User: The target is kinesin light chain from Bdelloidea.

Target sequence: MGDYSKALEFYEKAHKIREKALPSNHPDLAQSYNNIGAVYDNMGDYSKALEFYEKSLKIRGKALPPNHPDLAGSYNNIGTTYFGKGDYSKALSFLEKALSIWQKSLPPNHPNIKTVTNSIDYVKKKM

Starting antibody Fv, numbered sequentially along each chain: VH: QVQLVQSGAEVKKPGASVKVSCKASGYTFTDGQLHWVRQAPGQGLEWMGWIRPDDGETNFAQIFQGRVTLTRDTSISTAYMDLNRLKSDDTAVYYCARLQPKMMNMVVKEKFVWGAGTTVTVSS VL: DIQMTQSPSSLSASVGDRVTITCQASQDISDLVNWYQQQPGKAPKLLIYDADNLQTGVPSRFSGSGSGTDFTFTISSLQPEDIGTYYCQQSGKIYTFGGGTKLEIK

Modelled complex:
Amino acid sequence: MGDYSKALEFYEKAHKIREKALPSNHPDLAQSYNNIGAVYDNMGDYSKALEFYEKSLKIRGKALPPNHPDLAGSYNNIGTTYFGKGDYSKALSFLEKALSIWQKSLPPNHPNIKTVTNSIDYVKKKM
Amino acid sequence: QVQLVQSGAEVKKPGASVKVSCKASGYTFTDGQLHWVRQAPGQGLEWMGWIRPDDGETNFAQIFQGRVTLTRDTSISTAYMDLNRLKSDDTAVYYCARLQPKMMNMVVKEKFVWGAGTTVTVSS
Amino acid sequence: DIQMTQSPSSLSASVGDRVTITCQASQDISDLVNWYQQQPGKAPKLLIYDADNLQTGVPSRFSGSGSGTDFTFTISSLQPEDIGTYYCQQSGKIYTFGGGTKLEIK
């Protein structure tokens, strides 16, 4: 149980260093926020995960073109976080955004497209 | 550790109301849903409804609509179930139960963590 | 609301028997059905989720099947520790339970 707490301390410390060293729109900073979000996601703290995923999305939204697959990755992460929060309407909305982008940016048989399609299908059953 | 601590036993007369509390700890209260389930003596489980503490959204079993109100106070991580116009067949143990679904690479898990229950006795 | 009709309401079987319990939903609920075991004085224990998925740590003698409106729960070879009451539950937007099946060992 301490493994996530130690990982979180490490990622947060590394993030503070990057924050001081990098421009506010640098992709490494967005990735750093995403990594912290993923740790909270694995811990089951979806409110905290969402906070950090949204910080990552804010940077990626400014720095990347609208169809960039990393942008879809952010939408997918936010969607699965809303599912964990029990908000199925918001989960569906963000997962569909991710699918839309990945269909335009990835090969048709990419695993991400299959995974997010199955996630969307499941969320629709809950509604 | 996830814990749900419920208020103590209640004795009520027909026509009265009851308010049962459920204080949560060990997780972020605004994550997931809090469900209310009752079980009358010797009877089966009866789902009453859920509340999503993040925004207060609720959903109820039809037989309880108009009689049950679900609320929460996020500042003290506590959910409440109010049942009005009590009848003798409302005598039951009332449980709160937390549901946090998890979606990980197409794997979805739904598991309740249950409170210990609150006995409500309705007698004339 | 979508109703869950569970049958039988009780049954008695011998160790080693195959036990079958059914649930019928009044409307299509896809595969969103859970099966629980409840022993006296205890919280319900999840056995099967989404109609046919075995919960981690649950013995393989337990299984579920079905989709749409008709669902079946099976114990392939009844063991003494399987005594209790079994419930189906829809798990979509609402979470209503079937009426339960009290299982006794002869």

Advisor: All structures and binding effects here are computed, not measured, and may be mistaken.

User: Is predicted binding preserved, improved, or reduced following heavy-chain T30N and light-chain G92S?

Advisor: Preserved, so the starting design remains the baseline. Heavy-chain Asn30 loses threonine's hydrogen bond to target Ser47, while light-chain Ser92, like glycine, only grazes target Lys125 and Lys126. A new backbone hydrogen bond between light-chain Lys93 and target Lys126 may offset the loss.

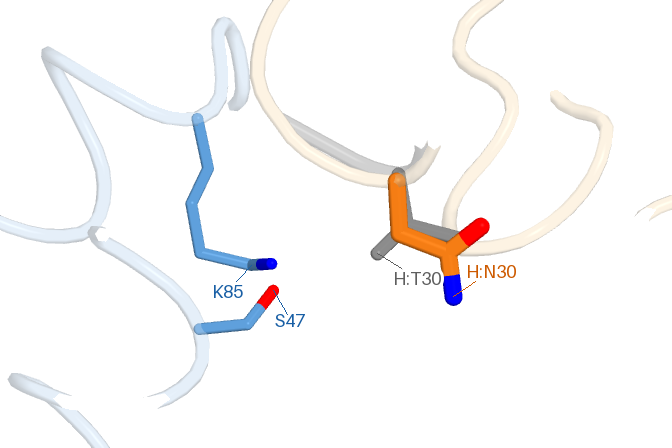
Heavy-chain T30N, with the old side chain gray, the new one orange, and target Ser47 and Lys85 blue. Only one of the repeated predictions is pictured each time, with dashes for its possible hydrogen bonds; some don't hold up in repeat predictions, and the text doesn't count them.

User: Would heavy-chain P101Q and N105L strengthen the modelled grip?

Advisor: Yes, predicted binding strengthens greatly, and both edits enter the baseline. In CDR-H3, Pro101 rests against target Phe83 and Tyr88. Gln101 keeps that packing and adds hydrogen bonds to target Tyr88, Tyr46 and the Phe83 backbone. Heavy-chain Lys102 gains a salt bridge to target Asp41, although heavy-chain Gln100 loses its contacts. Heavy-chain Leu105 merely brushes the target, so glutamine seems the likelier contributor.

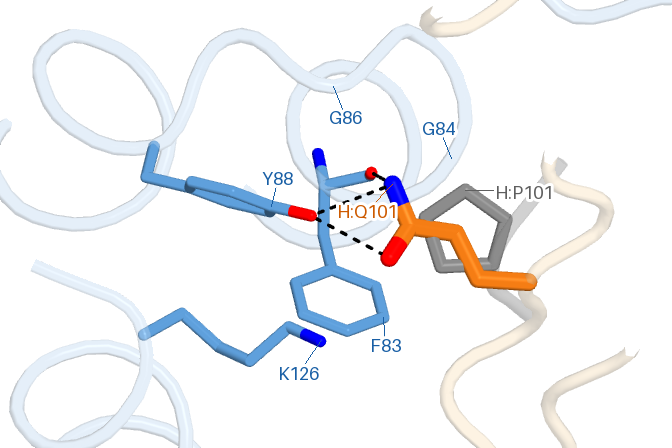
Heavy-chain P101Q beside target Phe83, Gly84 and Tyr88.

User: Is the variant with heavy-chain D31S and M103P predicted to bind worse than the baseline?

Advisor: Yes, far worse. In CDR-H1, Ser31 gives up aspartate's salt bridge to target Lys85 and hydrogen bonds to target Tyr46 and Ser47. In CDR-H3, Pro103 abandons methionine's packing against target Thr80, Phe83, Ser119 and Tyr122. Either loss could be responsible.

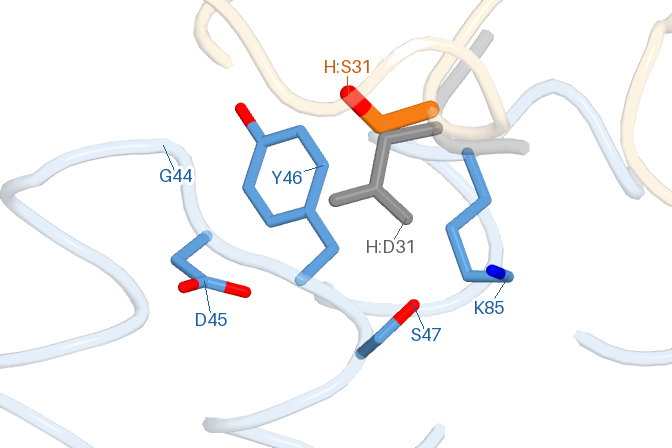
Heavy-chain D31S beside target Tyr46, Ser47 and Lys85.

User: Is predicted binding preserved, improved, or reduced following heavy-chain D31S and L105N?

Advisor: Preserved, and the baseline stays. Here heavy-chain Ser31 keeps the hydrogen bonds to target Tyr46 and Ser47, so the salt bridge appears dispensable. Heavy-chain Asn105 is as peripheral as leucine. This points toward M103P as the previous variant's main problem.

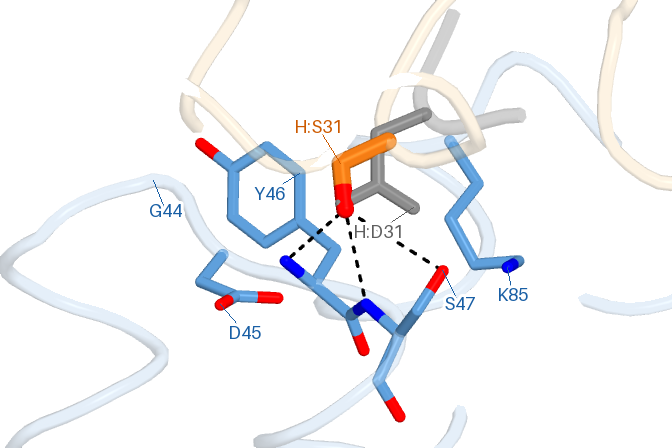
Heavy-chain D31S with target Asp45, Tyr46, Ser47 and Lys85.

User: Would heavy-chain Q101E and M106G tighten the predicted grip?

Advisor: No, modelled binding stays roughly where it was, and neither edit is kept. Heavy-chain Glu101 retains the hydrogen bond to target Tyr88, loses the one to the Phe83 backbone, and forms a salt bridge with target Lys126. Meanwhile, heavy-chain Lys102 loses its bridge to target Asp41. Heavy-chain position 106 only skims the target with either residue.

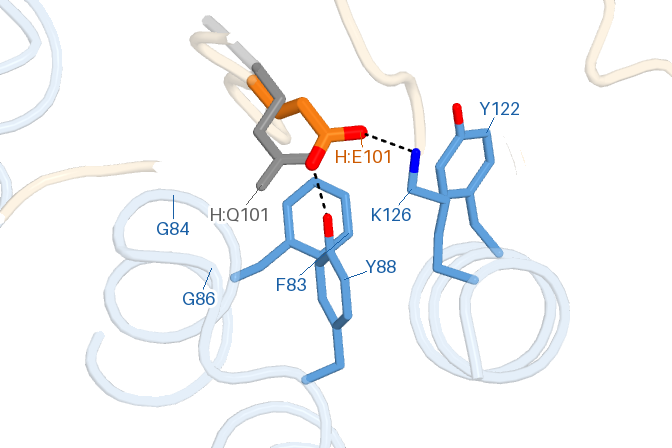
Heavy-chain Q101E near target Phe83, Tyr88 and Lys126.

User: Is the variant with heavy-chain T28N and light-chain G92Y expected to bind worse than the baseline?

Advisor: Yes, it is predicted to be worse. Heavy-chain position 28 switches its hydrogen bond from target Asp45 to Ser47, and heavy-chain Thr30 loses its own bond to that serine. Heavy-chain Arg52 also stops packing against target Asp87. Light-chain Tyr92 now leans on target Lys125, apparently without compensating.

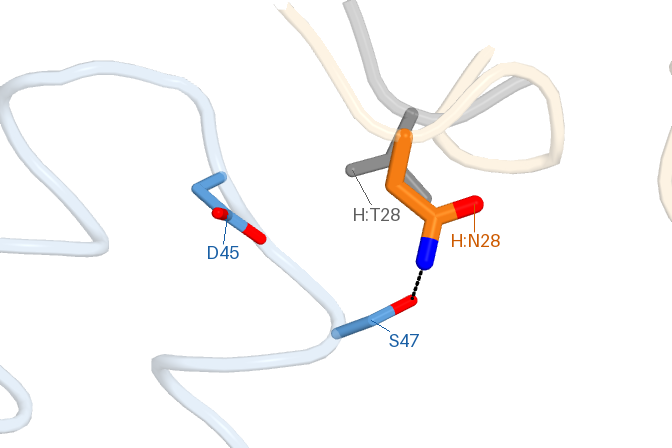
Heavy-chain T28N beside target Asp45 and Ser47.

User: Is computed binding preserved, improved, or reduced following heavy-chain K102W and light-chain D50V?

Advisor: Greatly reduced. Heavy-chain Lys102 holds target Asp41 through a salt bridge and a hydrogen bond, whereas tryptophan finds no lasting partner. In CDR-L2, Val50 cannot replace aspartate's hydrogen bond to target Tyr122 and hardly reaches it. Both edits remove polar pairings, and their costs cannot be separated.

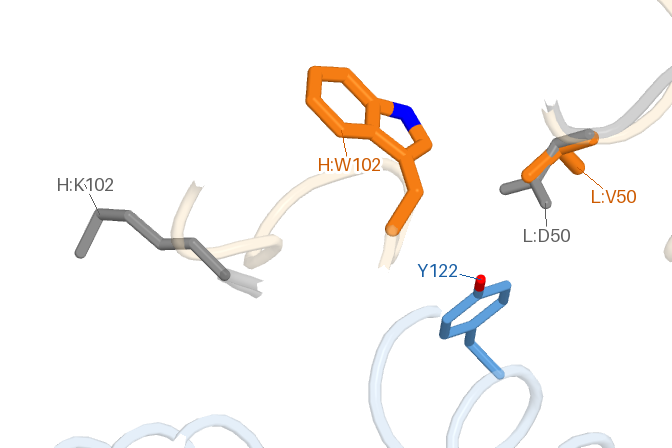
Heavy-chain K102W and light-chain D50V with target Tyr122, the old binder overlaid on the new pose.

User: Would heavy-chain T28Y and Q101I strengthen the modelled hold on the target?

Advisor: No, the predicted grip weakens sharply. Heavy-chain Ile101 still meets target Phe83, but its nonpolar side chain cannot make glutamine's hydrogen bonds to that residue's backbone or to target Tyr88. Heavy-chain Tyr28 likewise trades a hydrogen bond to target Asp45 for packing. In this combination, packing seems a poor substitute for polar contacts.

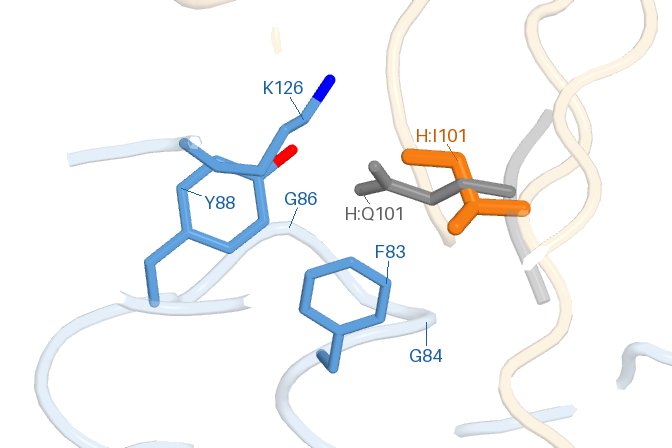
Heavy-chain Q101I beside target Phe83, Gly84 and Tyr88.

User: Is the heavy-chain M103T and L105H variant a worse predicted binder than the baseline?

Advisor: Yes, it is worse. Of the target patch that methionine covers, the shorter heavy-chain Thr103 reaches only Phe83. Heavy-chain His105 loses leucine's faint contacts, and the salt bridge to target Asp41 disappears. As with proline, lost coverage at heavy-chain position 103 is a plausible cause.

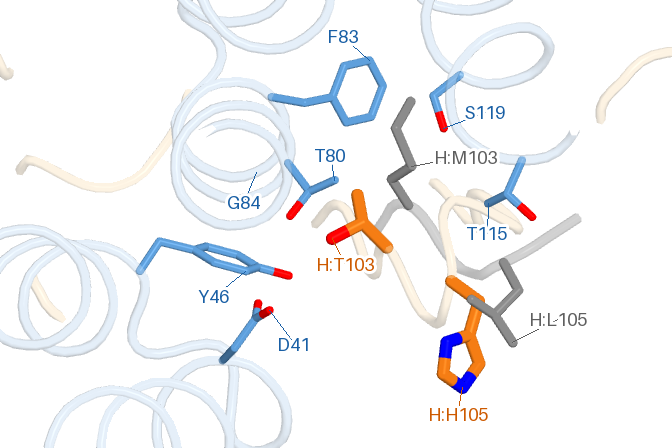
Heavy-chain M103T and L105H with target Thr80, Phe83, Thr115 and Ser119.

User: Is predicted binding preserved, improved, or reduced following heavy-chain M103L and V108P?

Advisor: Reduced by a wide margin. Heavy-chain Leu103 keeps methionine's partners and adds target Val123, but heavy-chain Pro108 loses valine's packing against target Phe83 and Tyr122. Heavy-chain Gln101 also loses its backbone hydrogen bond to target Tyr46. Proline may be reshaping CDR-H3, though leucine could share the blame.

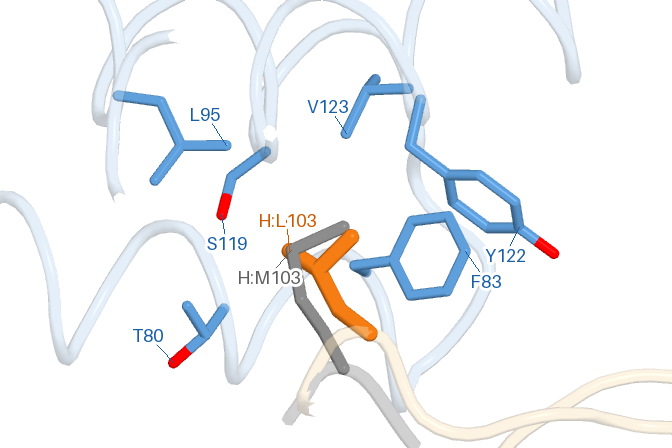
Heavy-chain M103L among target Thr80, Phe83, Tyr122 and Val123.

User: Would heavy-chain G32W and K102I strengthen the computed grip?

Advisor: No, they are predicted to weaken it. Heavy-chain Trp32 contacts target Gly44 and Tyr46 but loses glycine's backbone hydrogen bond to target Lys85. Heavy-chain Ile102 has no charge to pair with target Asp41, and its backbone bonds to target Tyr122 instead. With heavy-chain Gln101 also losing hydrogen bonds, this suggests a displaced loop.

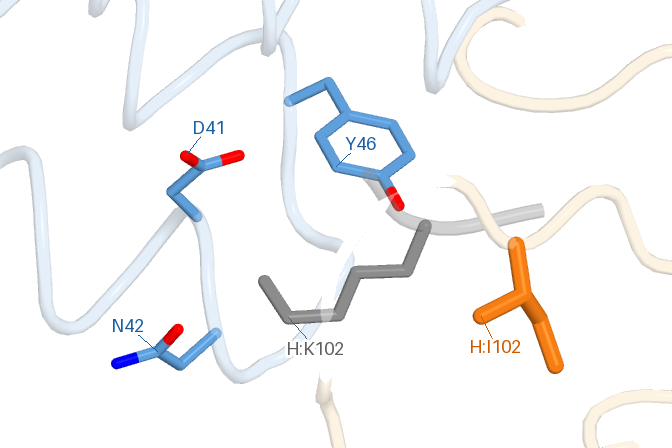
Heavy-chain K102I with target Asp41, Asn42 and Tyr46.

User: Is the heavy-chain D31K and Q101F variant predicted to bind worse than the baseline?

Advisor: Yes, much worse. Its placement on the target is too uncertain for contacts to explain why. Conceivably, heavy-chain Lys31 repels target Lys85, which aspartate attracts, and heavy-chain Phe101 suffers from lacking glutamine's polar tip.

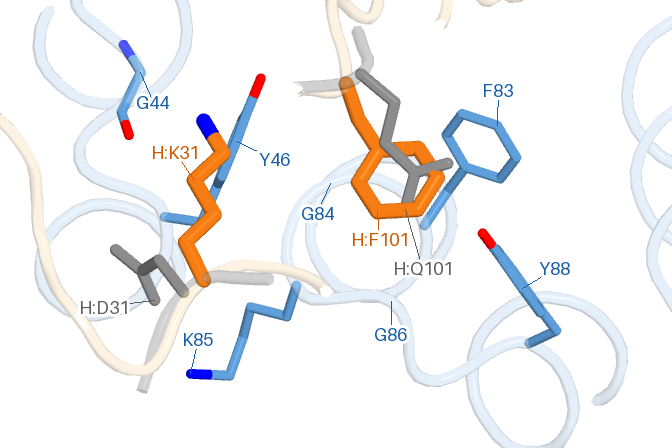
Heavy-chain D31K and Q101F overlaid on the earlier design's pose, with target Tyr46, Phe83, Lys85 and Tyr88.

User: Is modelled binding preserved, improved, or reduced following heavy-chain G32E and Q101T?

Advisor: Reduced. Heavy-chain Glu32 loses glycine's backbone bond to target Lys85 and gains nothing stable. Heavy-chain Thr101 still sits against target Phe83 and Gly84, but is probably too short to reproduce glutamine's hydrogen bond to target Tyr88. The salt bridge to target Asp41 goes too.

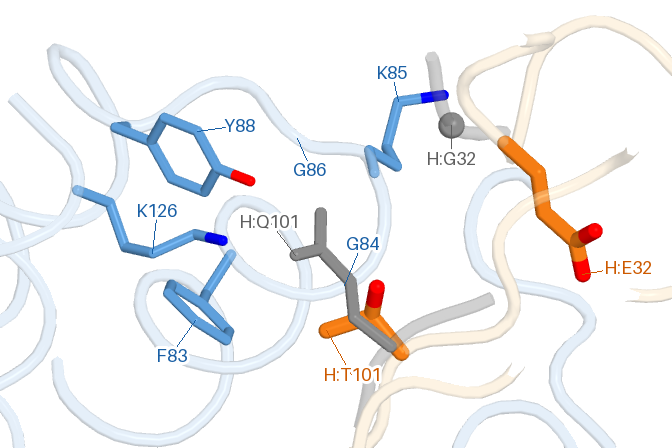
Heavy-chain Q101T and G32E near target Phe83, Lys85 and Tyr88.

User: Would heavy-chain Q33L and M106G strengthen the predicted grip?

Advisor: Yes, modelled binding strengthens, and both edits join the baseline. In CDR-H1, Gln33 scarcely meets the target, whereas nonpolar Leu33 settles against target Gly86 and the Tyr88 ring. Heavy-chain Arg52 adds packing against target Gly86, and heavy-chain Glu110 gains a hydrogen bond to target Tyr122. Heavy-chain Gly106 stays peripheral, so leucine is the likelier cause, although no variant isolates it.

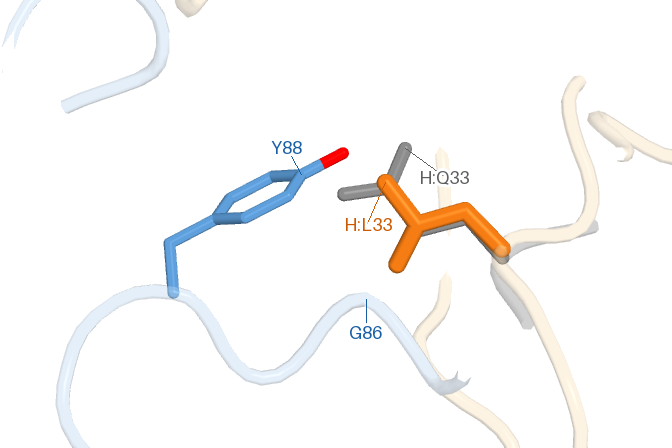
Heavy-chain Q33L beside target Gly86 and Tyr88.

User: Which design comes out best, and what does this target want from a binder?

Advisor: The best carries heavy-chain Q33L, P101Q, N105L and M106G. It is predicted to bind far better than the start, with a confidently modelled interface.

Final sequence: VH: QVQLVQSGAEVKKPGASVKVSCKASGYTFTDGLLHWVRQAPGQGLEWMGWIRPDDGETNFAQIFQGRVTLTRDTSISTAYMDLNRLKSDDTAVYYCARLQQKMMLGVVKEKFVWGAGTTVTVSS VL: DIQMTQSPSSLSASVGDRVTITCQASQDISDLVNWYQQQPGKAPKLLIYDADNLQTGVPSRFSGSGSGTDFTFTISSLQPEDIGTYYCQQSGKIYTFGGGTKLEIK

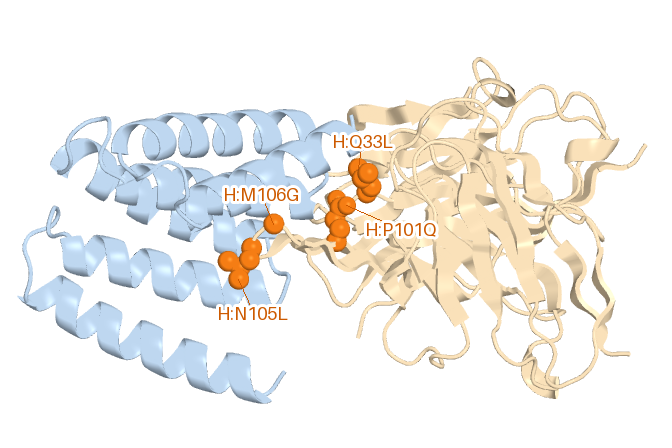
The whole final complex, with the target pale blue, the binder pale orange, and side chains that differ from the start as orange spheres.

The predictions favor a CDR-H3 that combines hydrogen bonding with nonpolar packing. Heavy-chain position 101 suits a polar side chain long enough to bond with target Tyr88, such as glutamine or glutamate. Heavy-chain Met103 and Val108 cover target Phe83 and Tyr122, while heavy-chain Lys102 offers polar contacts around target Asp41 and Asn42. Heavy-chain positions 105 and 106 appear more permissive.

Elsewhere, they favor nonpolar heavy-chain Leu33 against target Gly86 and Tyr88, and a small hydrogen-bonding residue at heavy-chain position 31 for target Tyr46 and Ser47. Light-chain Asp50 bonds to target Tyr122. Heavy-chain Asp54, light-chain Asp31 and heavy-chain Glu110 pair with target Lys85, Lys125 and Lys126 respectively, though no variant tests those acids.

Since edits come in pairs, what to avoid is inferred. The predictions disfavor proline at heavy-chain 103 or 108, a short side chain at 103, larger replacements for heavy-chain Gly32, replacing heavy-chain Thr28, and hydrophobic residues at heavy-chain 101, heavy-chain 102 or light-chain 50.